Side-chain choices in a nanobody against CheD 2

The target is the probable chemoreceptor glutamine deamidase CheD 2 of Syntrophus aciditrophicus. Its site combines a strand rich in aromatic and hydrophobic residues, the adjoining loops, and a helix bearing both nonpolar and charged side chains.

Target sequence: MNSKAIKPSCEYFLLPGYIFMSPEPYLISTVVGSSVAVALWDADSKLGGMLSFLYPFRESSAESTAIYGNVAITYMVRMFREEGAKKKNLRSQIFGGAESDCCEADQIAHENVKTARSVLKKHGIKVISEDVGGRLGRKIVYNTFQNEALIYKVNTLRNSDWYPYDGQGRQA

Starting nanobody (VHH), 127 residues: AVQLQASGGGFVQPGGSLRLSCAASGFTFSKYIMGWFRQAPGKEREFVSFITWLGWHTDYADSVKGRFTISRDNSKNTVYLQMNSLRAEDTATYYCAAKVRFVWHGSGTTYTEYDYWGQGTQVTVSS

Here is the predicted structure of the unmutated complex.
């Protein structure tokens, strides 16, 4: 099977608030609840990466870190462009933003997705796939070699995966 | 076998300059981020600088910003560190290192996940 070409030592678990990039083929695993993951891929050079962010915006007084969607996406796009990627060759995918009955988490989830779309559009980056919203969390395995993601919908994640949730029950 | 051969160290007076070189073999150089680190006696190894795969993005420790410049020549499989306005506190063994991946969280991003390390070259800044 073509999907089995990746070497076993090329796996990475992406923590929330981090950006990962490599020109080598990787399987990048992550978990998102109300948070959002964005995959970015340069079709020309095969540079690939994924980021995961928790909050939509950095306020002016906060430290600039990848926990904020506007910071994380802008930083990763800049890194791809500085490494020679042209906007027309970049492809992005957006995952996450699960909603819950908790009003705070529901608002954050919606705003995270909106921010990912807005920032990518601002940079002229094509979004070729979205798997966002709904009430189930997601475990994602992103193959940078093929620019393909496997998404597993789950009804139980740790509370930290559902920030600011205290957890969600199963979706019936 | 992967080899990182650092050279160009030596003795220099304060205010002087040195250029370190690190020649790499055993891997596809253009697929690796290259970094420089240093370790003074009795101190922990500290980050100095890194340069991304094609050389467009660089970063520096605050203590060396404006004085040190990292560069790379992918046709020669070599990374360089130009060190100007040297001070006594720059005295250390300088190591080059290589990794295939870039991980970022924020301004305090750790630089410790390098796959390959060179043997180092000694820089001594003294009267």
């Amino acid at each position: 099977m073509n999907s089995k070409a990746i070497k076993p030592s090329c796996e990475y678990f992406l923590l929330p608030g981090y950006i990962f990039m490599s020109p080598e083929p990787y399987l990048i695993s992550t978990v998102v609840g109300s948070s959002v993951a964005v995959a970015l891929w340069d079709a020309d050079s095969k540079l690939g990466g994924m980021l995961s962010f928790l909050y939509p915006f950095r306020e002016s007084s906060a430290e600039s870190t990848a926990i904020y969607g506007n910071v994380a996406i802008t930083y990763m796009v800049r890194m791809f462009r500085e490494e020679g990627a042209k906007k027309k060759n970049l492809r992005s995918q957006i995952f996450g933003g699960a909603e819950s009955d908790c009003c705070e988490a529901d608002q954050i989830a919606h705003e995270n997705v909106k921010t990912a779309r807005s920032v990518l559009k601002k940079h002229g980056i094509k979004v070729i796939s979205e798997d966002v919203g709904g009430r189930l969390g997601r475990k994602i395995v992103y193959n940078t070699f093929q620019n393909e993601a496997l998404i597993y919908k789950v009804n139980t994640l740790r509370n930290s995966d559902w920030y600011p949730y205290d957890g969600q029950g199963r979706q019936a | 076998a992967v080899q990182l051969q650092a050279s160009g160290g030596g003795f220099v007076q304060p205010g002087g300059s040195l250029r370190l070189s690190c020649a790499a073999s055993g891997f596809t150089f253009s697929k690796y981020i290259m970094g420089w680190f240093r370790q003074a006696p009795g101190k922990e190894r500290e980050f100095v600088s890194f340069i991304t795969w094609l050389g467009w993005h660089t970063d520096y420790a605050d203590s060396v910003k404006g004085r040190f410049t990292i560069s790379r020549d992918n046709s020669k499989n070599t990374v360089y560190l130009q060190m100007n306005s040297l001070r006594a506190e720059d005295t250390a063994t300088y190591y080059c290192a290589a990794k295939v991946r870039f991980v970022w969280h924020g301004s305090g991003t750790t630089y410790t996940e390098y796959d390959y390390w060179g043997q180092g070259t000694q820089v001594t800044v003294s009267s």

All structures and binding effects described here are computed, not measured. Numbering runs sequentially along each chain and follows no antibody scheme. At the start, the binder's CDR3 loop lies along target residues Gly17 to Ser22, while CDR2 meets the target helix between Tyr75 and Glu83.

The first candidate carries H57Q. Binder His57 hydrogen-bonds to target Tyr75 and Glu82 and rests against Met79. Compared with the starting design, the mutation produces roughly equivalent predicted binding. Gln57 touches target Met79 and Glu82 and bonds to the Met79 backbone, which may offset the lost bonds. The starting design is kept.

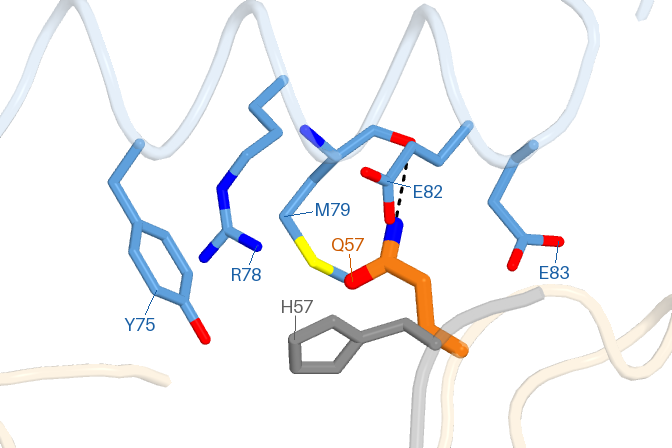
H57Q, with the old side chain in gray, the new one in orange, and target Tyr75, Arg78, Met79, Glu82 and Glu83 in blue. These views use one predicted model apiece and draw its polar contacts as dashes; only those that persist from model to model count as bonds in the text.

V103F changes a binder valine that nestles among target Tyr12, Tyr18 and Phe20. In this variant, predicted recognition of the target is far poorer. The complex cannot be modelled reliably, but a phenyl ring is plausibly too bulky for the space between three aromatics. Valine stays.

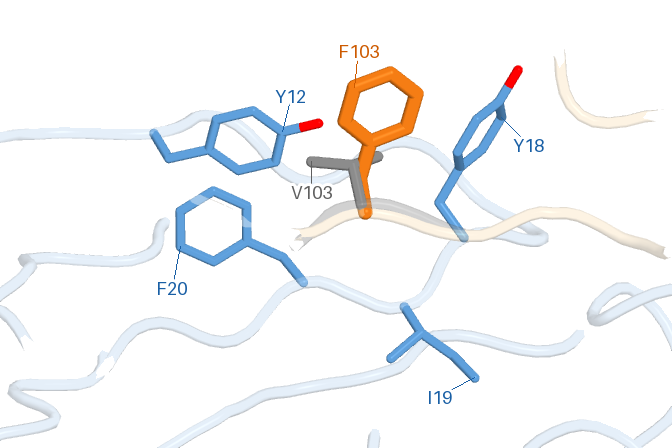
V103F beside target Tyr12, Tyr18, Ile19 and Phe20.

H57R returns to the binder histidine that meets target Tyr75, Met79 and Glu82. In silico, it should raise affinity. Arg57 keeps only the hydrogen bond to Tyr75, so the contacts do not explain the gain. This candidate becomes the best design so far.

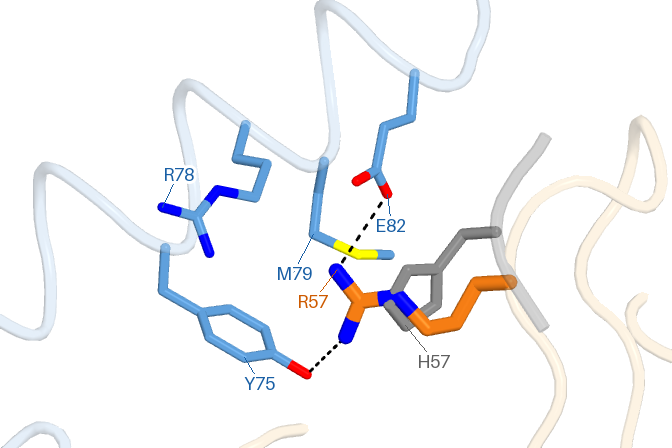
H57R beside target Tyr75, Arg78, Met79 and Glu82.

With Arg57 in place, V100N alters a binder valine that touches target Glu24 and Tyr26 and bonds through its backbone to Ser22. The predicted consequence is largely preserved binding. Asn100 finds no steady partner, and the binder shifts, losing the salt bridge from its Lys31 to target Glu24. New contacts with target Arg78, Glu82 and Glu83 may compensate. The mutation is not adopted.

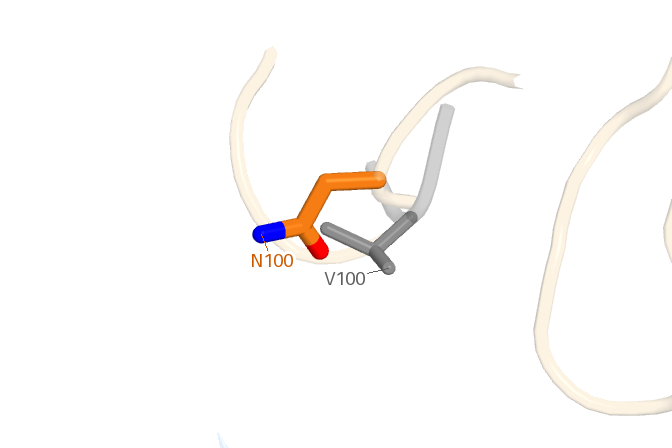
V100N, with the old binder laid onto the new pose and no target residue near enough to draw.

F102M replaces a binder ring that lies against target Tyr75 and Met79, at a position whose backbone pairs with Met21. Compared with the best design so far, it produces far looser predicted binding. Met102 keeps the backbone bond and touches Met21 and Met79, but not Tyr75, and binder Val103 parts from target Phe20. The rigid ring probably fills the space between strand and helix better than a flexible chain, and it is retained.

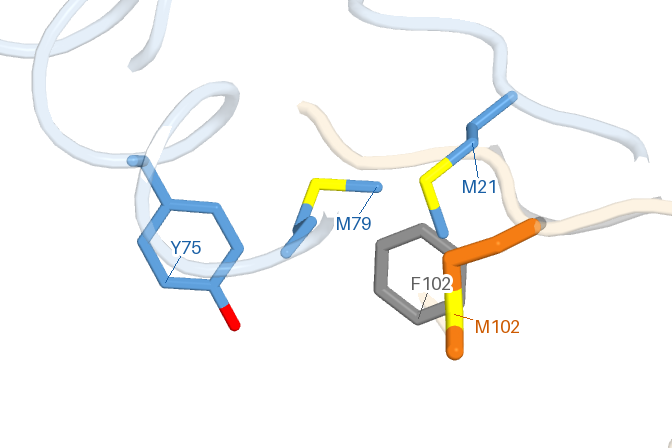
F102M among target Met21, Tyr75 and Met79.

V100S puts serine in place of the binder valine beside target Ser22, Glu24 and Tyr26. Modelled recognition is poorer, and the candidate is set aside. Ser100 holds no lasting contact, and the binder shifts. Serine may be too small to seat the loop, although asparagine causes the same contact changes without the penalty, a difference that remains unexplained.

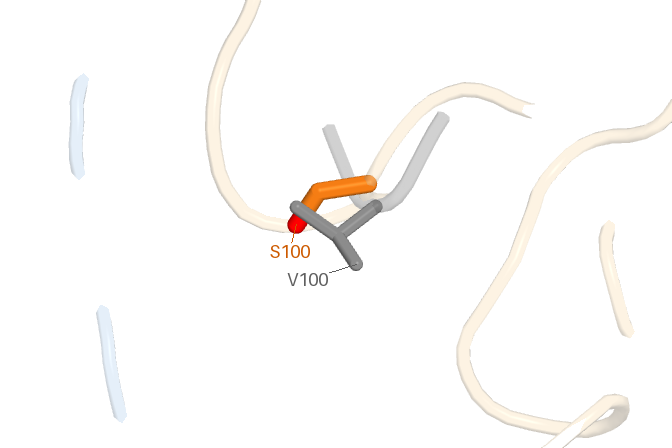
V100S, with the old binder overlaid on the new pose and no target residue within drawing range.

V100T exchanges the same valine, with its contacts to target Ser22, Glu24 and Tyr26, for threonine. By computation, this should raise affinity. Thr100 keeps the Ser22 and Glu24 contacts and now hydrogen-bonds to Tyr26. It likely suits this polar spot by offering a hydroxyl while preserving valine's branched shape. The best design so far now carries H57R and V100T.

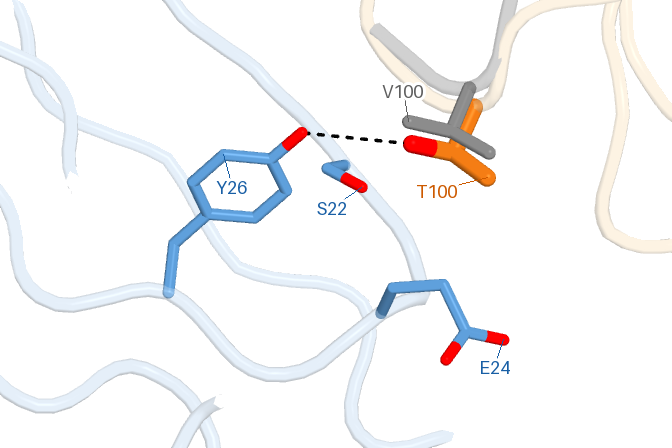
V100T beside target Ser22, Glu24 and Tyr26.

The next candidate combines T52Y and V103M. Binder Thr52 hydrogen-bonds to target Glu83, and binder Val103 contacts target Tyr12, Tyr18 and Phe20. The expected consequence is greatly weakened binding. The binder moves, its Tyr52 bonding to target Tyr75 instead and its Met103 touching only Tyr18. Either larger side chain could be dislodging it, so neither alone can be blamed, and both are dropped.

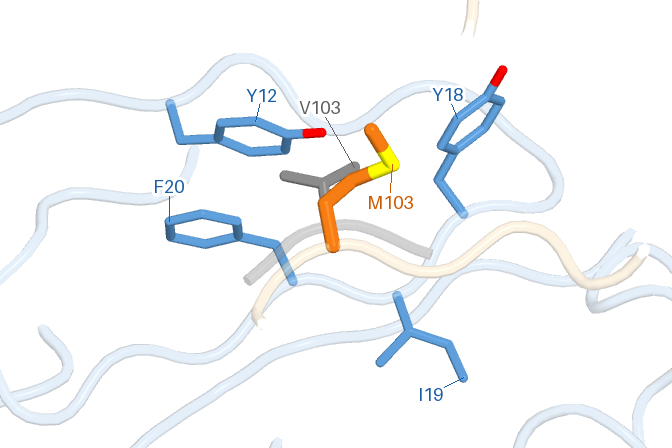
V103M beside target Tyr12, Tyr18, Ile19 and Phe20.

W53H and W104F change two binder tryptophans. Trp53 leans on target Met21, Pro23 and Glu83. Trp104 covers target Ile19, Thr65, Ala66, Val71 and Tyr75, with hydrogen bonds to Tyr75 and the Ile19 backbone. Against the best design so far, the pair produces far looser predicted binding. No trustworthy arrangement of the complex emerges, though shrinking both rings may remove too much buried surface. Neither mutation is kept.

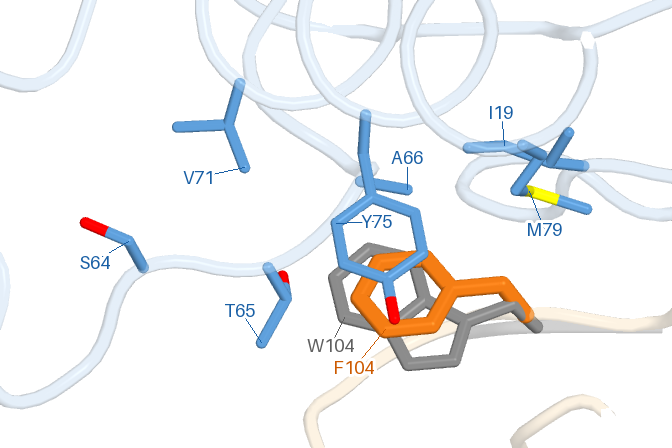
W104F amid target Ile19, Thr65, Ala66, Val71 and Tyr75.

W104M and H105F alter that same broadly packed Trp104 and its neighbour His105, which touches target Tyr18 and bonds to the backbones of Gly17 and Ala66. In this variant, predicted recognition is poorer. Met104 contacts only target Ile19 and Tyr75. Phe105 touches target Gly17, Tyr18 and Ala172, while binder Gly106 takes over the bonds to Gly17 and Ala66. Losing the ring at 104 or the polar histidine could be the cost, and both mutations are discarded.

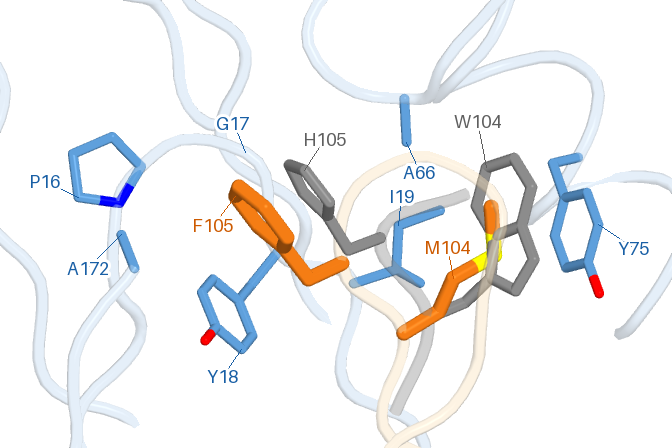
W104M and H105F with target Gly17, Tyr18, Ile19, Ala66, Tyr75 and Ala172.

Another candidate pairs W56G with W104Y. Binder Trp56 lies against target Glu82 and bonds to its backbone, while binder Trp104 spans the patch between target Ile19 and Tyr75. In silico, the pair should raise affinity. Gly56 bonds through its backbone to target Glu83, Tyr104 retains its Ile19 contacts and its packing against Tyr75, and binder Trp53 reaches target Leu47. Glycine may let CDR2 settle against the helix while tyrosine supplies enough of a ring, but their contributions cannot be separated. Both join the best design so far.

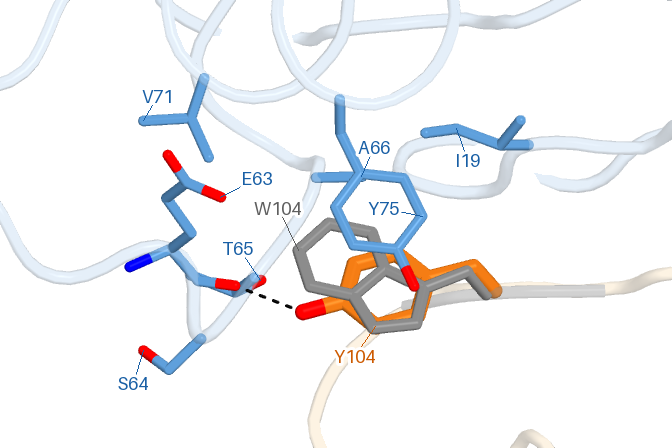
W104Y amid target Ile19, Thr65, Ala66, Val71 and Tyr75.

Y104F removes the hydroxyl from the binder tyrosine that contacts target Ile19 and Tyr75. The computed consequence is essentially preserved binding. Phe104 keeps those contacts and adds target Ala66, suggesting that the hydroxyl matters little. This also casts suspicion on W53H in the earlier pairing with W104F, although the background differs. Tyrosine remains.

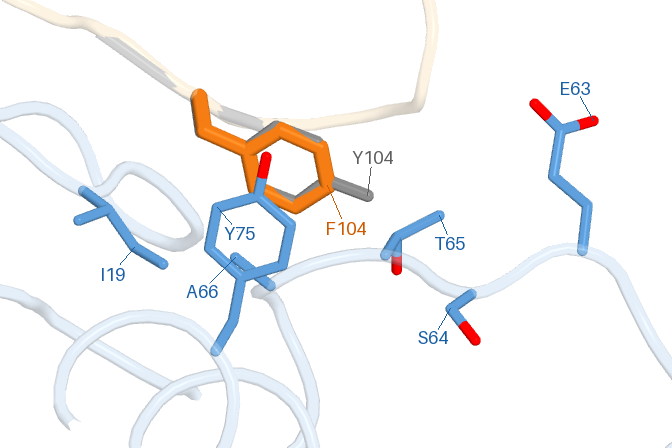
Y104F near target Ile19, Glu63, Ala66 and Tyr75.

T100H replaces the binder threonine, which in the current design touches target Glu24 and bonds through its backbone to Ser22. Compared with the best design so far, it produces far looser predicted binding. No dependable structure results, but the ring may not fit where compact side chains do. Threonine stays.

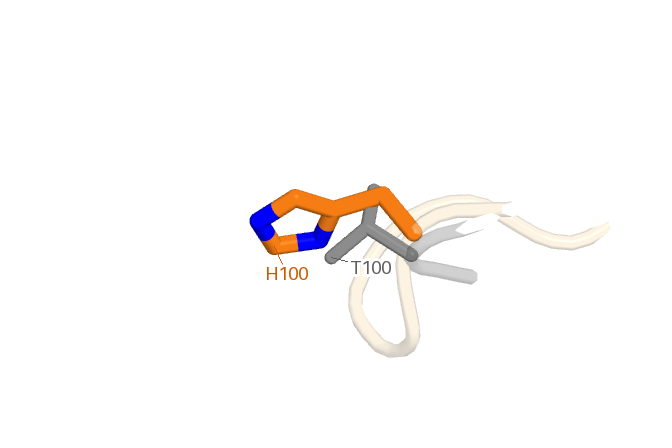
T100H, with the old binder superposed on the new pose and no target residue close enough to show.

R57E and R101Y replace two binder arginines. Arg57 now forms a salt bridge with target Glu82 and contacts Tyr75 and Met79, while Arg101 rests on target Phe20. Predicted recognition is about the same. Glu57 pairs with target Arg78 and still touches Met79, and Tyr101 contacts target Phe20 and Tyr26. The helix apparently offers a partner for either charge, though the mutations could be offsetting each other. Neither is carried forward.

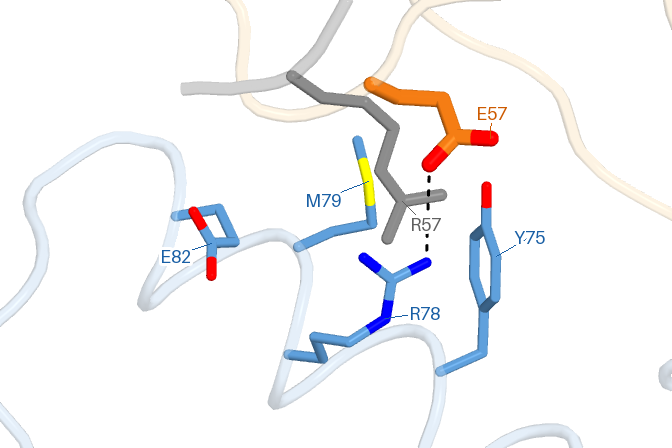
R57E beside target Tyr75, Arg78, Met79 and Glu82.

The best design overall carries W56G, H57R, V100T and W104Y. Its interface is modelled with confidence, and it is predicted to bind far better than the start.

Final sequence: AVQLQASGGGFVQPGGSLRLSCAASGFTFSKYIMGWFRQAPGKEREFVSFITWLGGRTDYADSVKGRFTISRDNSKNTVYLQMNSLRAEDTATYYCAAKTRFVYHGSGTTYTEYDYWGQGTQVTVSS

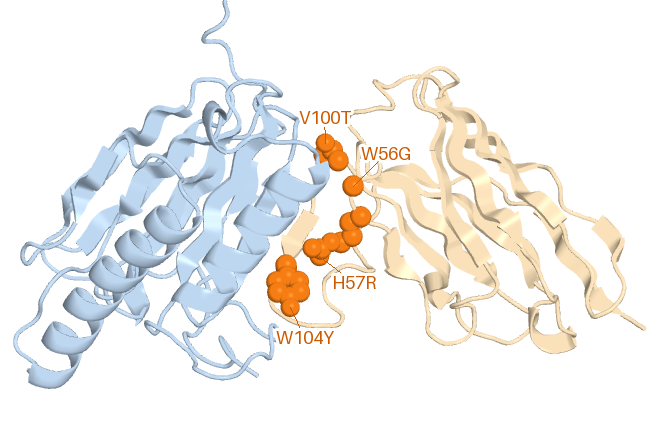
The whole final complex, with the target in pale blue, the binder in pale orange, and side chains that differ from the start as orange spheres.

The predictions favor a binder whose CDR3 backbone bonds to target Ile19, Met21 and Ser22. Along that loop they favor a compact, branched threonine at 100, phenylalanine at 102, valine at 103 and an aromatic ring at 104, with histidine retained at 105. In CDR2 they favor arginine over histidine at 57, facing the target helix, and glycine at 56 when accompanied by Tyr104. Binder Thr52 and Trp53, which both meet target Glu83, seem worth keeping, though they are varied only in double mutants. The changes to avoid are serine or histidine at 100, a flexible chain in place of the ring at 102, and added bulk at 103.